The starting design was a helical minibinder of 72 residues, modelled against a VapC family toxin from a type II toxin-antitoxin system of Nitriliruptoria. All structures and binding effects described here were computed, not measured.

Target sequence: MTLLIDTSVIMYAGGAAHPHREACRAVLQQVADGHLDAVVSTEVVQEILHRFSRGDRDIGVRMARSVLDLFGTLVPVDRAVMADATVRFRSAAELSARDALHAATCAVHGLEAIVSVDTDFDGLPDVRRVPPEALDQRH

Starting design: MSALEEIFDFADSPDYNRREREVIERVFREAGGLGPEAQLELGERLADEYEFDDDQKDLMMYQLREKIKARQ

The two are predicted to dock like this:
């Protein structure tokens, strides 16, 4: 089963000490070791660059490049994903555009779970949130 | 250095958490003589002013709470 990795996993793994950091680092370590079948969407790059748009932009570029290197090919947010997201956004009044996009990405690309610290994903139809701590099997 | 190692090293970058540290410093500079609730309220307001996303706010507020505890 291929898991979609949310941007939050990357941000906590690279951030200051926090209760989520070590579990997020363990997830990325499993990806690097080939022990976890996981992907990110092309949206992850946009989210990283946006986060650093008011700070040190070079940090944002370097982080995005490291993510591209770690995951290789990204799952595209293409026309099919965007079309599905607009239907979800219209149909469920409480879905944010971001949540509709993540749900659509999973549905179009056949991904059943998203790894995220963000409990807002617990409310998504058709997508299961997996907290990073549930995957923390450090050796 | 592998991509994974580079991702982990961003925590040591002086600019990676700079805006979060700046907010925390402002809380203690501007509300250091007030109680913890007022300090946390200012932290939340500054996070909004700085346009933090949810992850940035959670990370910053966690660090702020730990520093408030340490000062009691």
């Amino acid at each position: 089963m291929t898991l979609l990795i949310d941007t939050s996993v990357i941000m906590y793994a690279g951030g200051a000490a926090h209760p989520h950091r070590e579990a997020c680092r363990a997830v990325l370590q499993q990806v690097a070791d080939g022990h976890l079948d996981a992907v990110v969407s092309t949206e992850v790059v946009q989210e990283i660059l946006h986060r650093f748009s008011r700070g040190d932009r070079d940090i944002g570029v370097r982080m995005a490049r490291s993510v591209l290197d770690l995951f290789g090919t990204l799952v595209p947010v293409d026309r099919a994903v965007m079309a599905d997201a607009t239907v979800r956004f219209r149909s469920a009044a409480e879905l944010s555009a971001r949540d509709a996009l993540h749900a659509a990405t999973c549905a179009v690309h056949g991904l059943e779970a998203i790894v995220s610290v963000d409990t807002d994903f617990d409310g998504l139809p058709d997508v299961r949130r997996v907290p990073p701590e549930a995957l923390d099997q450090r050796h | 250095m592998s991509a994974l190692e580079e991702i982990f090293d961003f925590a040591d970058s002086p600019d990676y958490n700079r805006r979060e540290r700046e907010v925390i410093e402002r809380v203690f500079r501007e509300a250091g003589g007030l109680g913890p609730e007022a300090q946390l309220e200012l932290g939340e307001r500054l996070a909004d002013e700085y346009e933090f996303d949810d992850d940035q706010k959670d990370l910053m507020m966690y660090q702020l709470r730990e520093k408030i505890k340490a000062r009691q």

The binder's first helix laid Leu4, Ile7, Phe8 and Phe10 across a largely nonpolar surface that included the target's Leu28, Ile59 and Met63. From the second helix, Tyr16 reached toward the target's Gly14, Gly15 and Phe52. The fourth helix ran beside the target's Tyr12 and the loop around its His18, while acidic binder residues paired with the target's Arg51 and Arg54. Each trial mutated the best design so far, called the reference, and was compared with it.

The first trial made Ala3Pro in the first helix, where alanine rested against the target's Ser66, Asp69 and Leu70. Computationally, this binder bound comparably to the reference, and the mutation was not kept. Proline touched the same residues, and was probably tolerated because the opening turn of a helix does not need the backbone NH that it lacks.

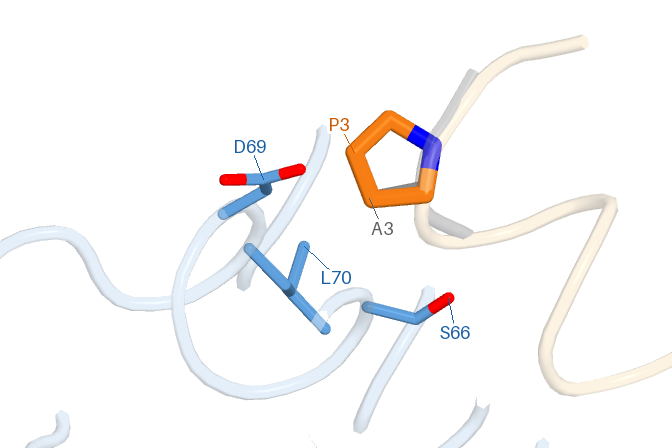
Ala3Pro beside the target's Ser66, Asp69 and Leu70, with the old side chain gray, the new one orange and target residues blue. These views use one predicted model apiece and draw its polar contacts as dashes; only those that persist from model to model count as bonds in the text.

The second trial combined Phe8Glu, Tyr16Phe and Asn17Tyr. Phe8 lay against the target's Arg25 and Leu28, Tyr16 hydrogen-bonded to the backbone of target Met11, and Asn17 grazed target Gly15 and Ala16. The prediction was that this binder may well bind less avidly, so it was dropped. Tyr17 gained a hydrogen bond to the target's Gly15 backbone, but Phe16 lost the bond to Met11 and Glu8 no longer reached Leu28. Replacing a nonpolar ring with a charge may have been costly, though no mutation was isolated.

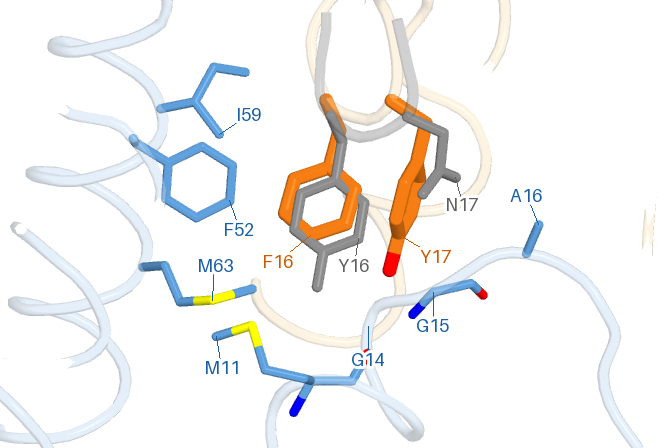
Tyr16Phe and Asn17Tyr near the target's Met11, Gly15, Ala16 and Phe52.

Next came Leu59Ile in the fourth helix, where leucine only brushed the target's Ala16 and His18. This variant was predicted to bind more tightly, and it became the reference. Isoleucine settled against both residues and the target's Tyr12. Branching closer to the backbone apparently placed the same nonpolar bulk where this surface could use it.

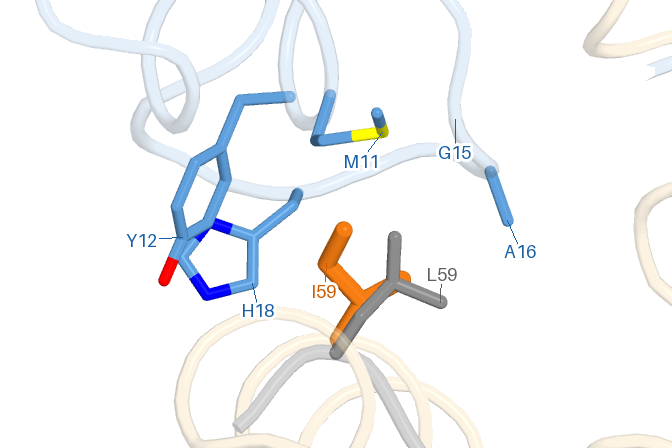
Leu59Ile with the target's Tyr12, Ala16 and His18.

Asn17Ser shortened a second-helix side chain that made glancing contact with the target's Ala16. No effect on affinity was expected, and the reference stood. Serine had no lasting hold on the target, suggesting that asparagine had contributed little.

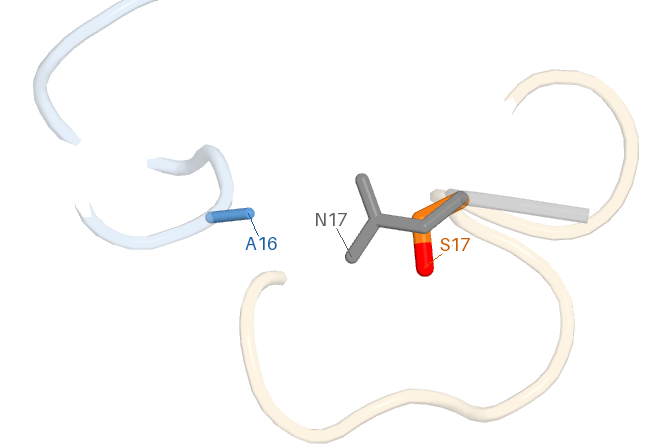
Asn17Ser beside the target's Ala16.

Tyr16Leu replaced the ring that, in this reference, lay among the target's Gly14, Gly15, Phe52, Ile59 and Met63. The calculation marked it as affinity-reducing, and tyrosine stayed. Of those partners, leucine kept only Phe52 and Ile59. Its branched shape may have suited the site poorly, although lost contacts alone did not establish the cause.

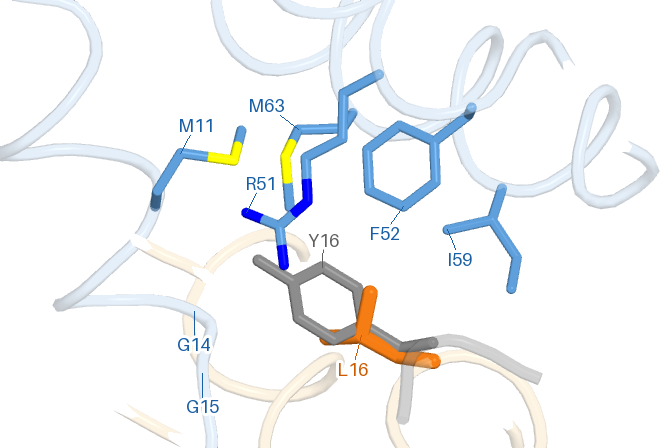
Tyr16Leu among the target's Gly14, Gly15, Phe52, Ile59 and Met63.

The sixth trial joined Ala3Pro to two loop mutations, Asp15Glu and Asp53Glu. Ala3 sat against the target's Ser66, Asp69 and Leu70, Asp15 touched target Ile59, and Asp53 formed a salt bridge with target Arg51. The computed outcome was a gain in binding, and all three were carried forward.

Pro3 kept alanine's contacts, and Glu15 added one with the target's Asp56. Glu53 lay along target Arg51, hydrogen-bonded to His50 and formed a salt bridge with Arg98. Nearby, the binder's Gln56 gained a hydrogen bond to the target's Arg51 backbone. Since Ala3Pro alone had been neutral earlier, the longer acidic side chains were plausible contributors, but their effects could not be separated.

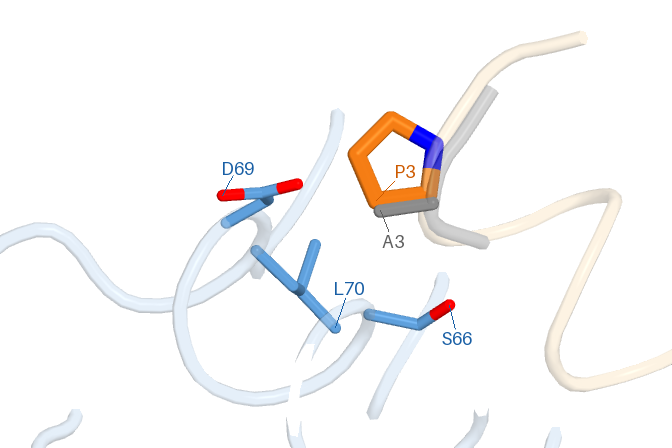
Ala3Pro against the target's Ser66, Asp69 and Leu70.

Ala11Gly removed a methyl group from the first helix, where alanine touched the target's Gly15 and shared a backbone hydrogen bond with its Gly14. Computationally, binding was comparable to the reference, which was retained. Glycine lost the Gly15 contact but kept the hydrogen bond, which needs no side chain and was probably the more useful interaction.

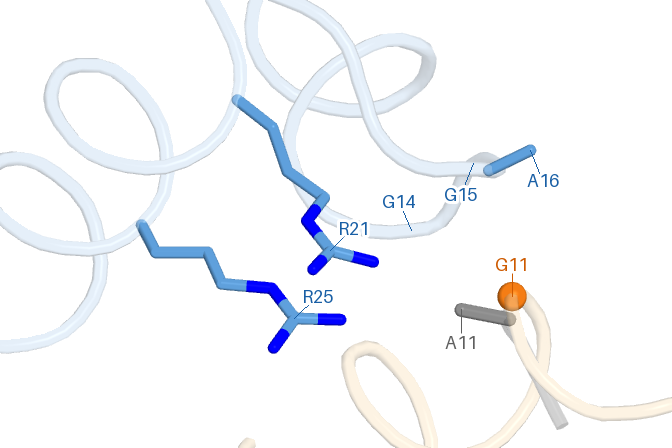
Ala11Gly near the target's Gly14, Gly15 and Arg25.

Tyr16Ser put a small polar group in place of the ring contacting the target's Gly14, Gly15, Phe52, Ile59 and Met63. By prediction, this binder may well bind just as before, and the mutation was not adopted. Serine merely skimmed target Phe52 and Ile59. The contacts did not explain why serine was tolerated when leucine, on an earlier reference, was not, but the ring appeared dispensable here.

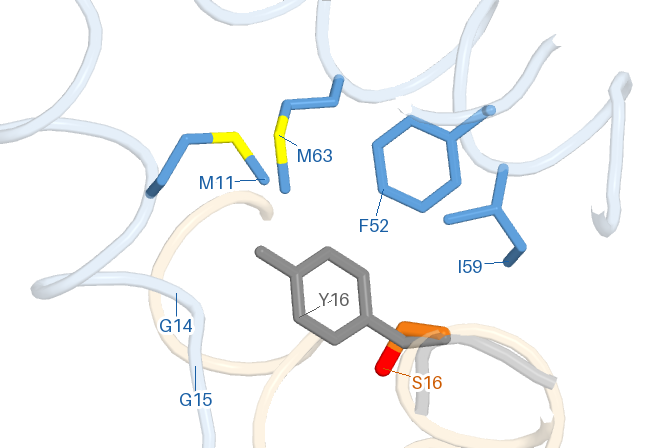
Tyr16Ser with the target's Gly14, Gly15, Phe52, Ile59 and Met63.

The ninth trial combined Leu4Lys, Ala11Gly and Arg19Phe. Leu4 nestled against the target's Leu28, Gln29 and Ala32, Ala11 met its Gly14 and Gly15, and Arg19 lay by its Gly55 and similarly charged Arg54. The variant was predicted to bind far less tightly and was discarded.

Lys4 hydrogen-bonded to target Gln29 but lost Leu28, and the neighboring Pro3 came away from the target. Gly11 kept its backbone bond, while Phe19 leaned on target Arg54. With Ala11Gly neutral alone, suspicion fell on the other two mutations. A charge at position 4 may have loosened the start of the helix, though Arg19Phe could also have contributed.

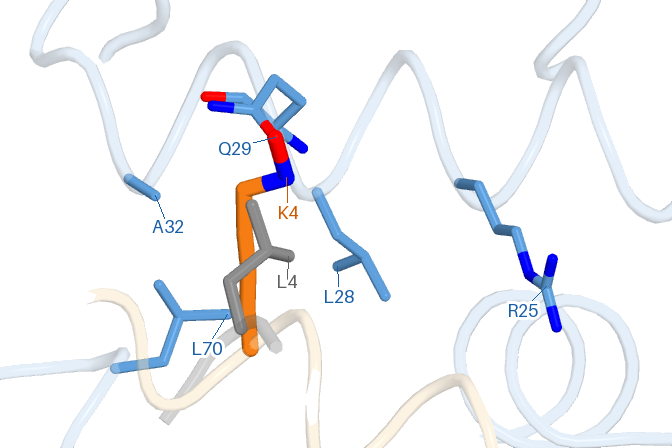
Leu4Lys facing the target's Leu28, Gln29 and Ala32.

Leu4Ser, Ile7Val and Gln56Glu were then tried together. Leu4 covered the patch around the target's Leu28, Ile7 touched its Ser66 and Val67, and Gln56 hydrogen-bonded to its Arg51 backbone. The predicted effect on affinity was detrimental, so none was kept.

Ser4 disengaged, Val7 lost target Val67 while gaining a backbone hydrogen bond to Ser66, and Glu56 scarcely reached target Arg51. The binder also moved on the surface, with Phe8 taking up contacts with the target's Ser66 and Leu70 as Pro3 lost them. Smaller side chains may have seated the first helix less securely, but the lost Gln56 bond was another possible cause.

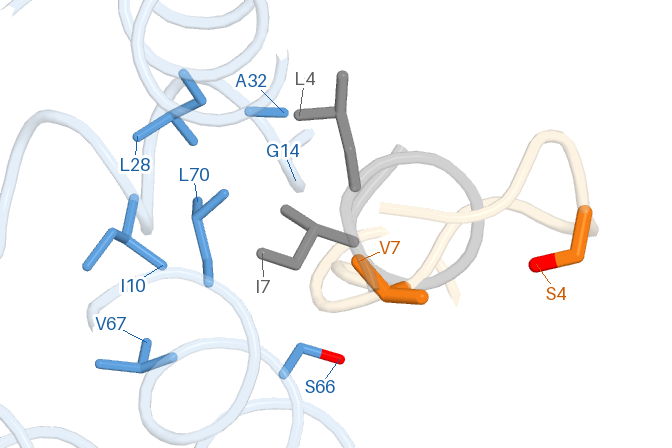
Ile7Val and Leu4Ser near the target's Leu28, Ala32, Ser66 and Val67.

Glu51Ile replaced a loop residue that formed a salt bridge with the target's Arg54. The prediction classed it as affinity-neutral, leaving the reference unchanged. Isoleucine rested against that arginine, and the binder's Arg19 no longer held its positive charge close by. Reduced repulsion may have offset the lost bridge, or the bridge may have been worth little, as is common in water-exposed positions.

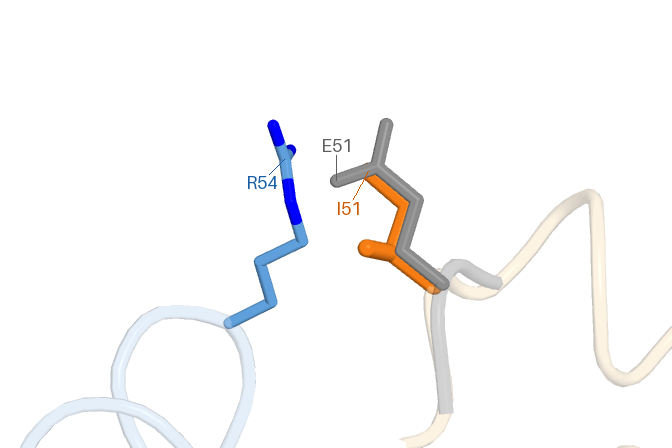
Glu51Ile beside the target's Arg54.

Gln63Asn shortened a fourth-helix residue that touched the target's Ala16 and hydrogen-bonded to the backbone of its Ala17. The computed outcome was a large loss of binding, and glutamine stayed. Asparagine maintained neither interaction. Distant contacts changed too, with the binder's Glu6 losing its hydrogen bond to target Ser66 and Ser13 gaining one to target Asp56. The amide was the same but sat one methylene closer to the helix, so reach was probably decisive: a backbone partner can do little to meet a shorter side chain.

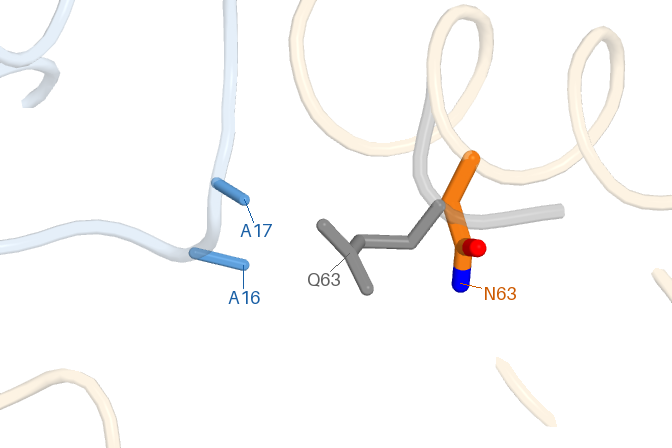
Gln63Asn with the target's Ala16 and Ala17.

The thirteenth trial combined Leu4Met, Tyr16Gln and Tyr62Trp. Leu4 touched the target's Leu28, Gln29 and Ala32, Tyr16 occupied the site by its Phe52, and Tyr62 lay along its Ala17, His18 and Pro19. Computationally, this binder compared unfavorably with the reference and was set aside. Met4 kept leucine's partners, Gln16 traded the ring's contacts for a hydrogen bond to the target's Gly14 backbone, and Trp62 lost target Ala17. Poorer overall fit was plausible, but no single mutation could be blamed, especially as serine had been tolerated at position 16.

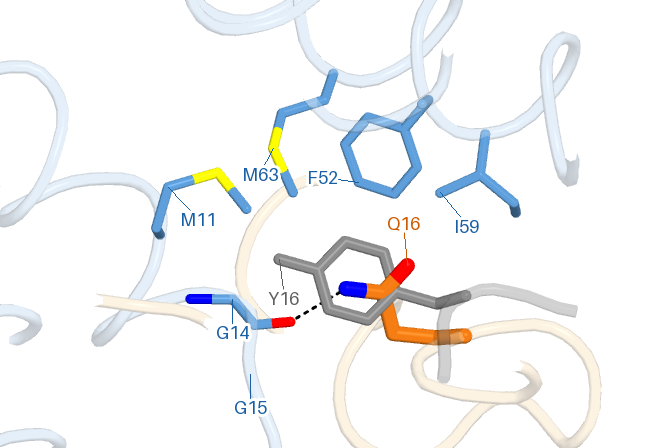
Tyr16Gln near the target's Gly14, Gly15, Phe52 and Met63.

Glu53Val changed the loop residue that engaged the target's His50, Arg51 and Arg98. The modelling suggested that this binder may well hold the target just as before, and glutamate remained. Valine kept only the contact with target Arg51. The hydrogen bond and salt bridge thus seemed unnecessary, which cautioned against crediting them with the sixth trial's gain.

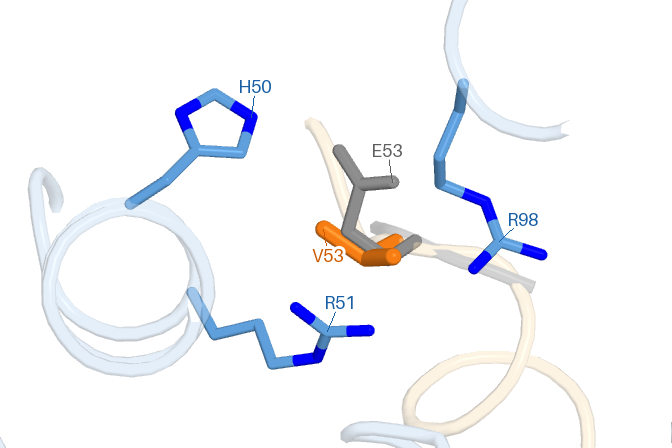
Glu53Val with the target's His50, Arg51 and Arg98.

Phe10Leu removed a first-helix ring that lay against the target's Ile59, Arg62 and Met63. The variant was expected to bind less tightly than the reference and was not kept. Leucine touched the same residues, but neighboring contacts rearranged: the binder's Glu6 lost its hydrogen bond to target Ser66, and Ile7 exchanged target Val67 for Met63. The broad, flat ring probably filled the site better and helped position the helix.

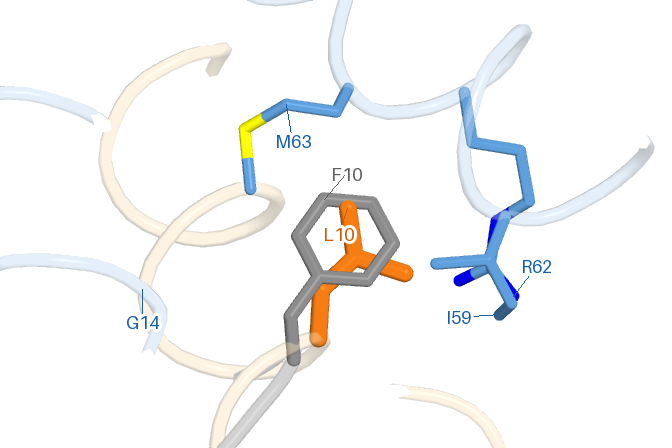
Phe10Leu against the target's Ile59, Arg62 and Met63.

Ile24Met altered a second-helix residue with no persistent contact with the target. The calculation marked it as affinity-enhancing, and it became the reference. Methionine did not engage the target either, and the binder's Tyr16 lost touch with target Ile59 and Met63. The contacts did not explain the gain, though an adjustment in how the binder's own helices fitted together was possible.

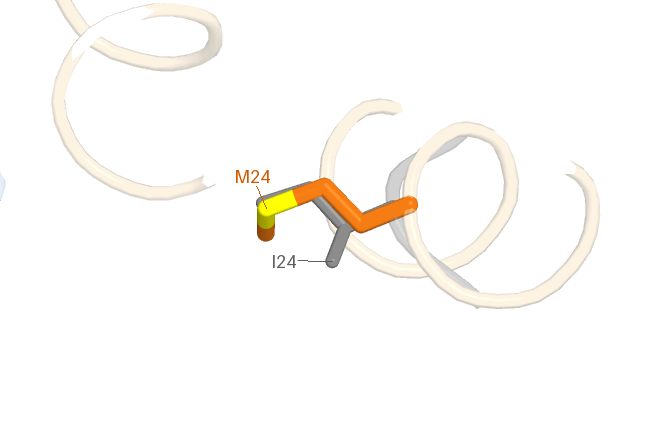
Ile24Met, with no target residue near enough to be drawn.

That design was the best overall. It carried Ala3Pro, Asp15Glu, Ile24Met, Asp53Glu and Leu59Ile, had a confidently modelled interface, and was predicted to bind far better than the starting design.

Final design: MSPLEEIFDFADSPEYNRREREVMERVFREAGGLGPEAQLELGERLADEYEFEDDQKDIMMYQLREKIKARQ

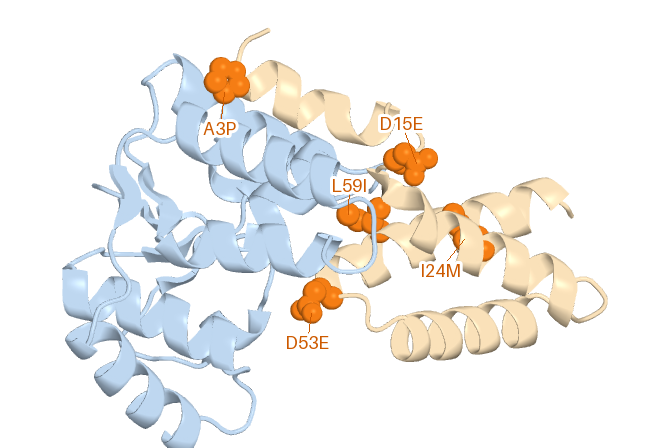
The whole final complex, with the target pale blue, the binder pale orange and the side chains that differ from the start as orange spheres.

Against this target, the predictions favored an interface carried by the binder's first and fourth helices. On the first, they preferred phenylalanine to leucine at position 10, facing the target's Ile59, Arg62 and Met63. They also favored keeping the sizeable nonpolar Leu4, Ile7 and Phe8, although that evidence came only from combined mutations. On the fourth, they favored isoleucine at 59, fitted against the target's Tyr12, Ala16 and His18, and a glutamine at 63 long enough to reach the target's Ala17 backbone. The binder's Asp55, Asp58 and Tyr62 also lined this face but were never tested individually.

Elsewhere in the binder, the predictions favored methionine at 24 and, as a group, Pro3, Glu15 and Glu53. Positions 3, 11, 17, 51 and 53 each tolerated a single substitution, while 16 accepted serine but not leucine. The changes to avoid were shortening Gln63, giving up the Phe10 ring and, more tentatively, putting charged or smaller residues on the nonpolar face of the first helix.